The starting design was an 80-residue helical minibinder that had no reliably predicted position on its target, the guanine nucleotide exchange factor MSS4 from Digenea. All structures and binding outcomes described here were computed rather than measured.

The target sequence was: MAAIKATQQNGSVHGITNGEGRNLFDVCCPRCSSIVLKKCSANFTIKQQSLPVYAKKSELTNPTNEFPTDLLDQFWSVNDMYTFENVGFTHDVNSLRYLTCADCELGPIGFQDTNEGPPKVYYVALSRTTHKPSDSTESQ

The starting binder sequence was: NELERELKIDEEKLSSIKSKGYVASESEMIFLREGIALLRRLIESEEYKNPSKAEYSELDIERMLLDVYFMLKRIIRRNQ

Predicted complex (target, then binder):
């Protein structure tokens, strides 16, 4: 079964949110398919944030490294680290803490702005993840 | 205190890993034991509440808590 990709830009994301803006599907690492967020555990959020292109966790924490970045604007937001099923965190880089997949350690798949809050908010990028129906009869 | 709550959860997960005999590498166990011991000391001392004098900020402590937490979850998931 193929994961449903987020295809929406600016505003709303059809087919992957419920009527309250929560994720309808599990949010998964695009490389290893590990679940990052279970269905209905996060909220869709519009926020502008530049994130580095994919790199290893150890490379992301080195402030002397330069990475090309993507400007992203669609995220799943959560307020509790225990909501995540599978993420790693980097050291802060310019007040940003990047999220990575804990299994394959590539990222960033999201971020936390350490200046934001309380309440603390963690963001997972829609374009850096896949969205898989957990109750689907289809499988790979 | 949110930091104390989070540390307690980490400690309980490490105890569960040990009691259930879950497999973890030597480097993982060293990271967990030493990280939790440092976090316990930092949180109990409360020096982070004085940012001008603290060696570790509250943000540093939160990052360390999160690193430990997700290592614990990875070990648990791998053994199930």

Each mutant was made from, and compared with, the current lead, meaning the best design up to that point.

Applied to the starting binder, Y69T and R74Y, both in helix 3, were together predicted to be detrimental to binding. One removed an aromatic ring, and the other put a ring in place of a positive charge. Neither design settled into a dependable pose, so no contacts explained the result.

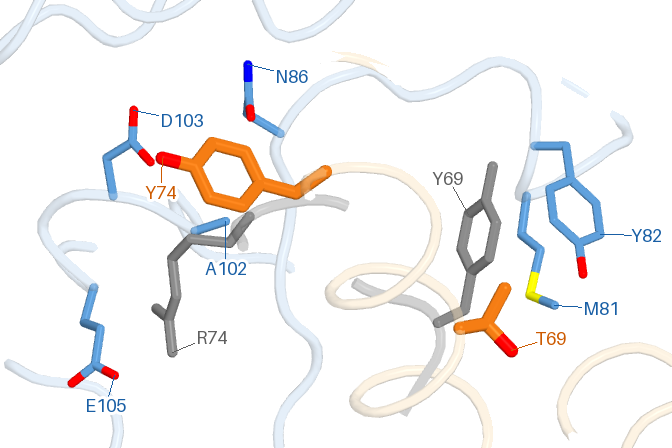
Y69T and R74Y, with old side chains in gray and new ones in orange, near target residues Met81, Tyr82, Asn86 and Asp103 in blue. Each close-up shows one of several predicted models, with close polar atoms joined by dashes; the text counts only contacts that most of the models share.

The computed outcome of R63N, also in helix 3, was a complex of about the same stability. The binder's placement was as uncertain with the short, neutral asparagine as with arginine, and the starting design remained the current lead.

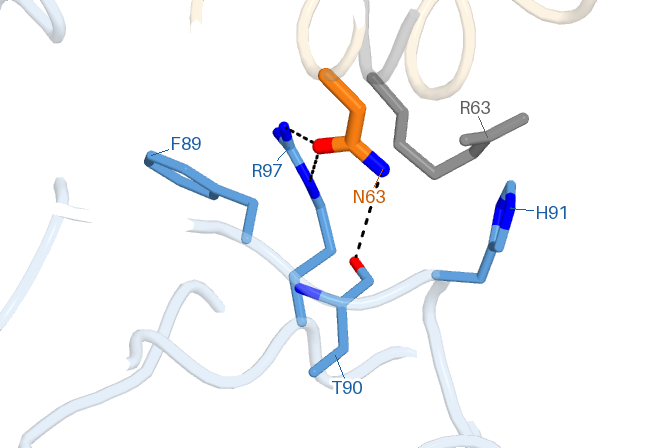
R63N with target residues Phe89, Thr90, His91 and Arg97.

E6R in helix 1, paired with Y69N in helix 3, seemed to enhance predicted affinity. The binder now took up a well-defined position, with its Arg6 and Asn69 both resting against target Tyr82. Removing a negative charge near target Asp80 may have helped, as may removing a bulky ring near Tyr82, but neither edit was tested alone. Both were carried forward.

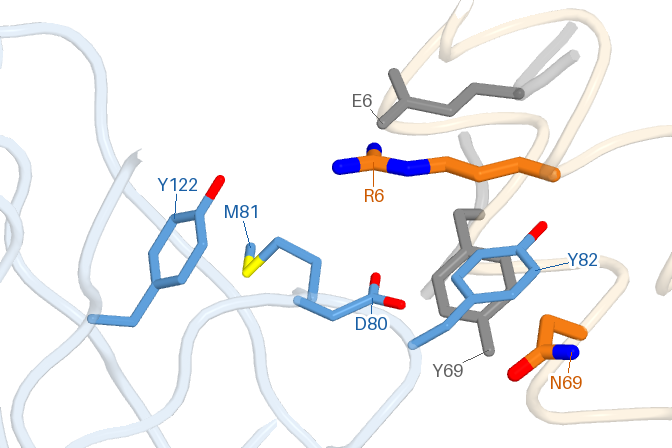
E6R and Y69N with target residues Asp80, Met81, Tyr82 and Tyr122.

The R5E mutant was expected to bind less avidly than the current lead. In helix 1, binder Arg5 had formed a salt bridge with target Asp80, whereas glutamate, which shares the charge of aspartate, found no lasting partner. New salt bridges from binder Arg6 to target Asp80 and from binder Glu62 to target Lys120 apparently did not make up the loss.

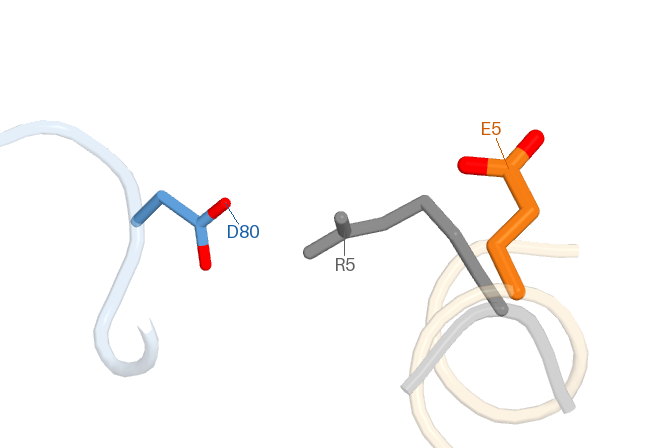
R5E with target residue Asp80.

Applied to the current lead, D10Y was predicted to be highly detrimental to binding. Asp10, in binder helix 1, had both hydrogen-bonded to target Tyr82 and lain against it. With tyrosine there, the binder could no longer be placed reliably, suggesting that a large ring could not stand in for the short carboxylate.

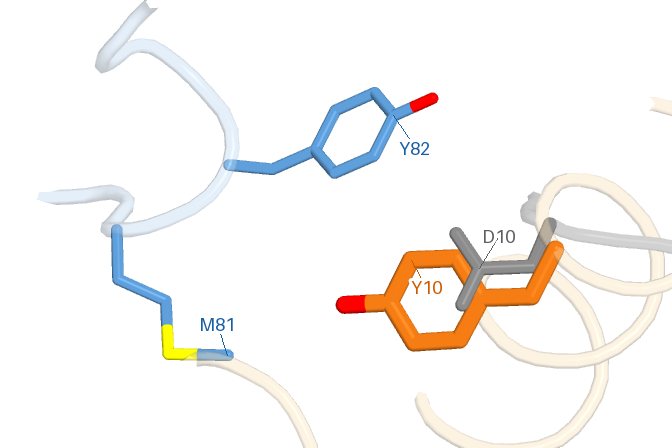
D10Y with target residues Met81 and Tyr82.

D10E together with I76S greatly destabilized the modelled complex, leaving no dependable pose. Glutamate kept the charge of binder Asp10 but added a methylene group, which may have spoiled the hydrogen bond to target Tyr82. Binder Ile76 had made no consistent contact with the target, but serine there could have weakened helix 3 or its packing within the binder. Either edit might have been responsible.

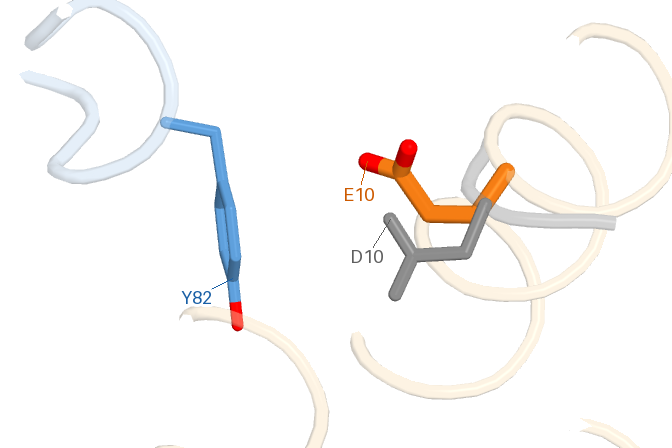
D10E with target residue Tyr82.

K73Y seemed to diminish predicted affinity sharply. From helix 3, binder Lys73 had donated hydrogen bonds to the backbone of target Tyr82 and Phe84, and the mutant's position became uncertain. A flexible lysine can offer its amino group to neighbouring carbonyl oxygens in a way that a rigid tyrosine probably could not match.

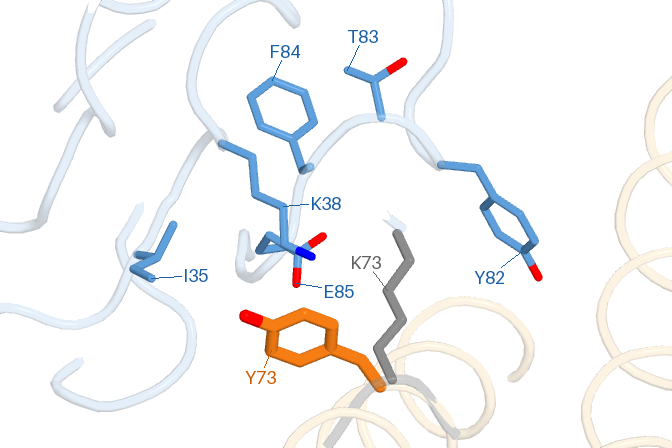
K73Y, laid onto the earlier design's pose, with target residues Tyr82, Thr83, Phe84 and Glu85.

The mutant carrying I9V and Q80N was predicted to bind less avidly than the current lead. Valine in helix 1 still touched target Tyr82, as isoleucine had, but offered less hydrophobic surface. At the binder's end, Gln80 had only grazed target Gln140, and asparagine made no regular contact. Binder Phe70 gained a contact with target Ala102, and the loss could not be assigned to either edit alone.

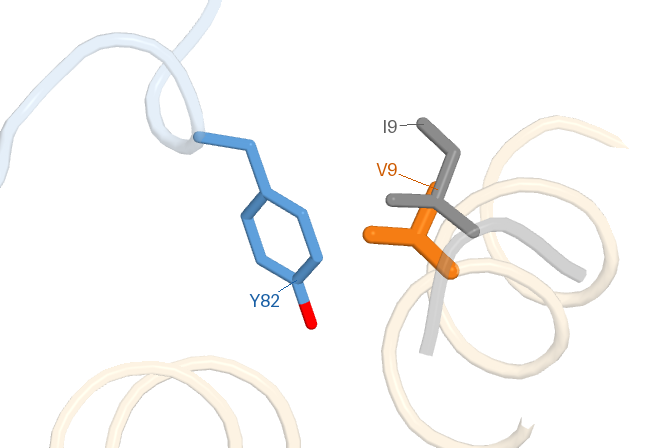
I9V with target residue Tyr82.

Applied to the current lead, R63N was predicted to be detrimental to binding. Although it lay near the like charge of target Lys57, binder Arg63 had leaned on target Phe89 and hydrogen-bonded to its backbone. Asparagine scarcely reached Phe89, and binder Leu59 lost contact with that residue too. An edit that had made little difference in the start thus carried a cost, presumably because there was now an interface to disturb.

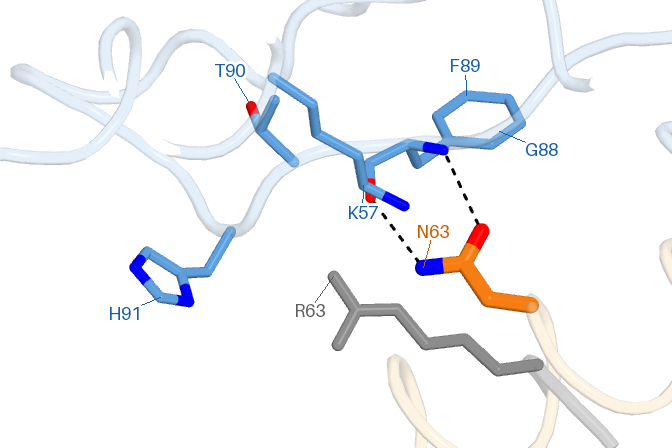
R63N with target residues Lys57, Phe89, Thr90 and His91.

The computed outcome of R63F was a less stable complex. Phenylalanine stayed against target Phe89, but its ring could not supply arginine's hydrogen bond, and binder Leu59 again parted from Phe89. Taken with the asparagine mutant, this suggested that the docked binder needed both reach and a hydrogen-bonding group at position 63.

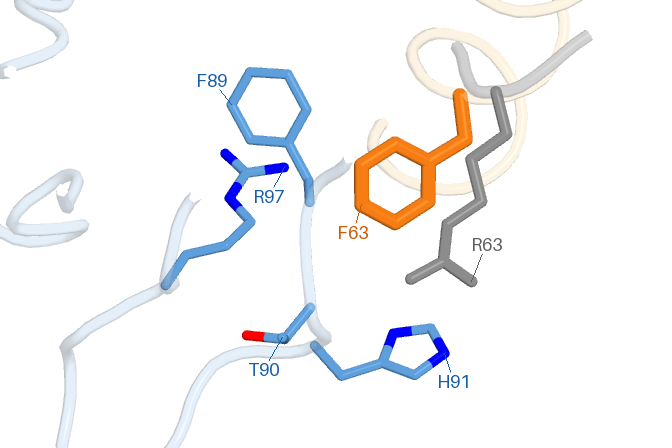
R63F with target residues Phe89, Thr90, His91 and Arg97.

I9L combined with L65V seemed to diminish modelled affinity severely. Binder Ile9 had lain against target Tyr82, while the backbone of Leu65, in binder helix 3, had hydrogen-bonded to the same residue. The mutant had no trustworthy pose. Both edits preserved hydrophobicity but moved a branch point, so shape may have mattered, though their effects could not be separated.

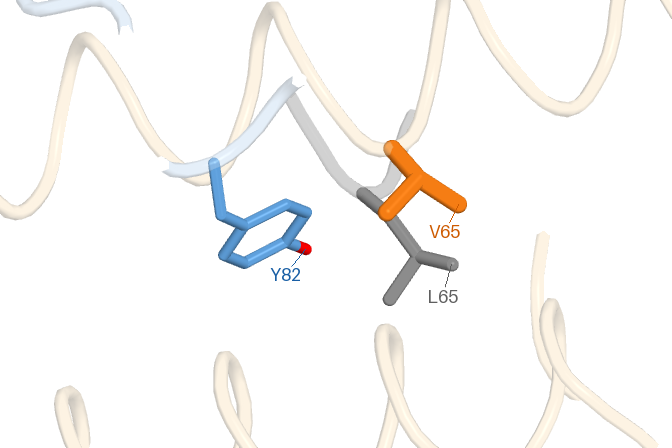
L65V with target residue Tyr82.

The R6Y mutant was expected to bind far more avidly than the current lead. Where binder Arg6 had touched only target Tyr82, tyrosine spread across Asp80, Met81 and Tyr82 and hydrogen-bonded to Asp80. A broad ring with a polar tip plausibly suited this partly hydrophobic, partly acidic patch. Helix 3 adjusted as well: binder Glu58 gained a salt bridge with target Lys120, and binder Leu59 exchanged target Phe89 for packing and a backbone hydrogen bond with target Arg97. Binder Phe70 lost its contact with target Glu85, and binder Lys73 its bond to the target's Tyr82 backbone. This mutant became the current lead.

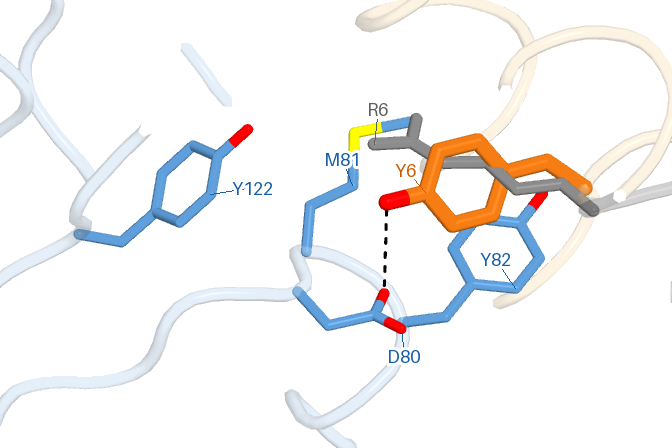
R6Y with target residues Asp80, Met81, Tyr82 and Tyr122.

Applied to this binder, L65W was predicted to be strongly detrimental. Binder Leu65 had been nestled against target Met81, with its backbone bonded to target Tyr82. Tryptophan left the binder without a settled position, probably because the indole was too large for so close an approach.

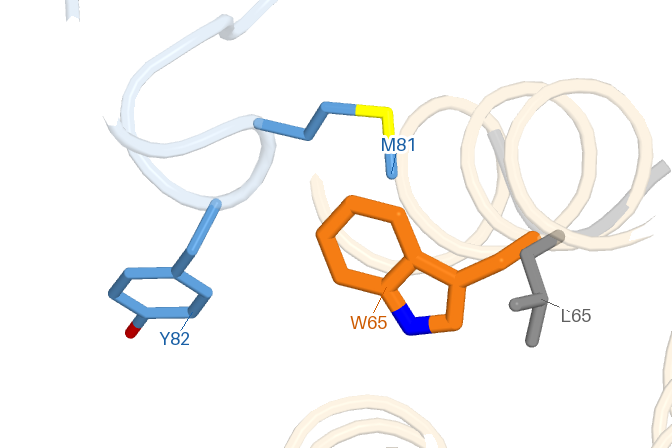
L65W with target residues Met81 and Tyr82.

L65T destabilized the modelled complex. Threonine retained the backbone hydrogen bond and touched both Met81 and Tyr82 of the target, so the contacts alone did not explain the decline. Its polarity and its weaker preference for helices, relative to leucine, were possible causes.

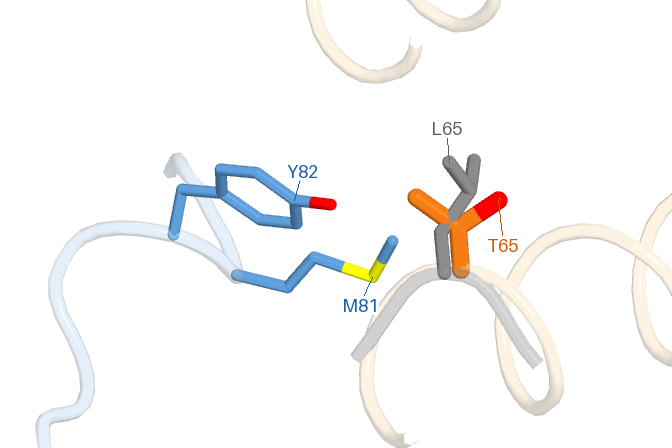
L65T with target residues Met81 and Tyr82.

Y6W together with L66F seemed to diminish predicted affinity greatly. Tryptophan kept the same target partners as binder Tyr6. In helix 3, Leu66 had fitted among target Met81, Tyr82, Val87 and Phe89, whereas phenylalanine met only Met81 and Phe89. Binder Glu62 gained packing against target Lys120, but the binder lost the hydrogen bond from its Leu59 to Arg97, and the packing of its Arg63 and Leu65 against Phe89 and Met81, respectively. Extra bulk from either edit may have unseated helix 3.

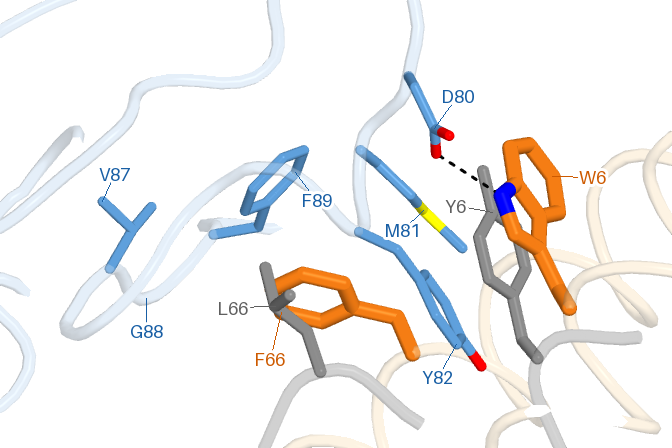
Y6W and L66F with target residues Asp80, Met81, Tyr82, Val87 and Phe89.

The mutant carrying D10I and R63L was predicted to bind far less avidly than the current lead. Binder Asp10 had hydrogen-bonded to target Tyr82, while binder Arg63 had lain along target Phe89 and His91 and hydrogen-bonded to the histidine. Neither aliphatic replacement could form such bonds, and no reliable pose emerged. The share of each edit was unknown.

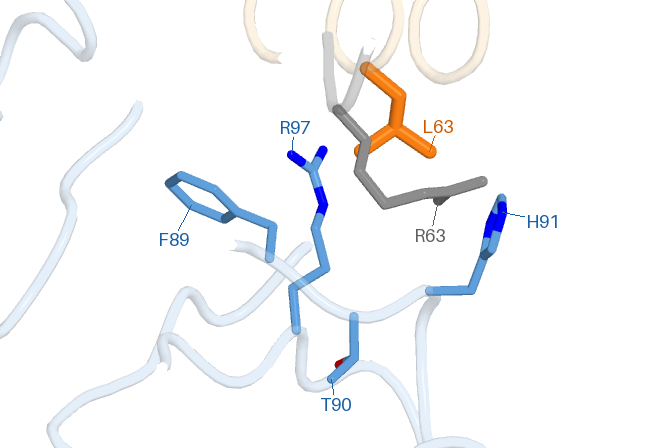
R63L with target residues Phe89, Thr90, His91 and Arg97.

Applied to the current lead, N69Q was predicted to be detrimental to binding. Like binder Asn69, glutamine rested on target Tyr82, so the contacts gave no clear reason. The longer amide may simply have fitted less comfortably beside the ring.

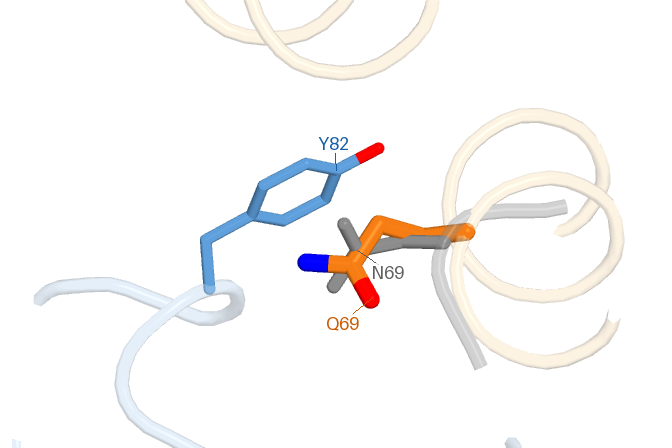
N69Q with target residue Tyr82.

The computed outcome of F70V was a more stable complex. In helix 3, binder Phe70 had pressed against the target loop residues Asn86, Ala102 and Asp103. Valine touched only Asn86, but binder Lys73 regained its hydrogen bond to the backbone of target Tyr82. A smaller side chain may have let the helix sit better against these largely polar loops, and the edit was kept.

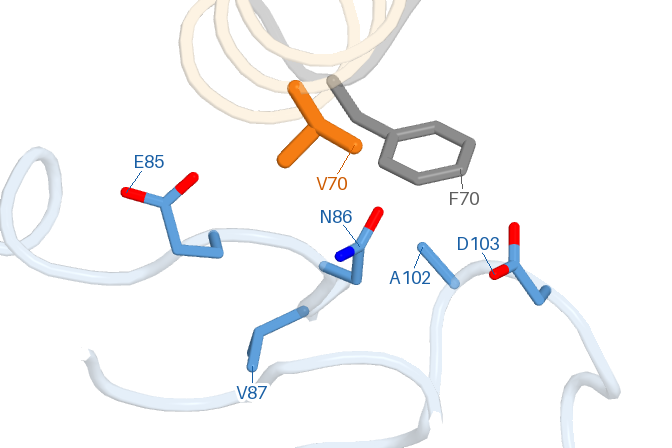
F70V with target residues Glu85, Asn86, Ala102 and Asp103.

That mutant was the best design overall. It differed from the start by E6Y, Y69N and F70V, and was predicted to bind far better, through a confidently modelled interface.

Its sequence was: NELERYLKIDEEKLSSIKSKGYVASESEMIFLREGIALLRRLIESEEYKNPSKAEYSELDIERMLLDVNVMLKRIIRRNQ

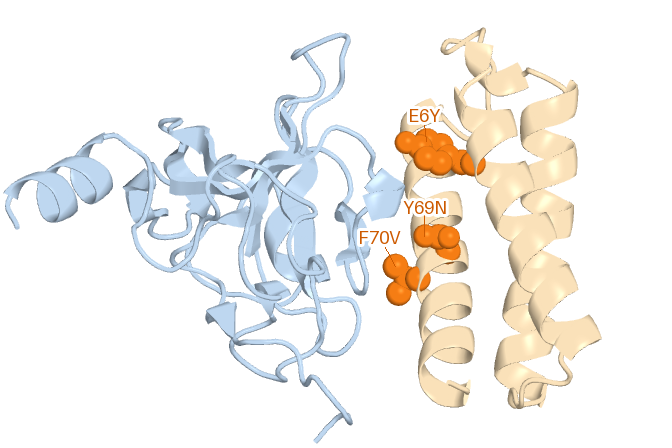
The whole final complex, with the target in pale blue, the binder in pale orange and the side chains that differ from the start as orange spheres.

The predictions favored a binder that enclosed target Met81 and Tyr82 between helices 1 and 3. On helix 1, this meant a positive Arg5 for target Asp80, the ring and hydroxyl of Tyr6 across target residues 80 to 82, and a hydrophobic Ile9 and a short, hydrogen-bonding Asp10 against target Tyr82. On helix 3, it meant leucines at positions 65 and 66 for the hydrophobic centre, a compact asparagine at 69 and a small valine at 70. The preferences at positions 9 and 66 were less certain, since these were changed only in double mutants.

Around that centre, the predictions favored long hydrogen-bond donors: binder Arg63 for target Phe89 and His91, and binder Lys73 for the target backbone at Tyr82 and Phe84. Complementary charges completed the modelled interface, with binder Glu58 and Glu62 facing the target's Arg97 and Lys120 patch, binder Lys73 and Arg77 paired with target Glu85, and binder Arg74 with target Asp103. The predictions disfavored an acid at binder position 5, bulky aromatic rings at 10, 65, 70 or 73, threonine at 65, a longer amide at 69, and short or nonpolar replacements for Arg63.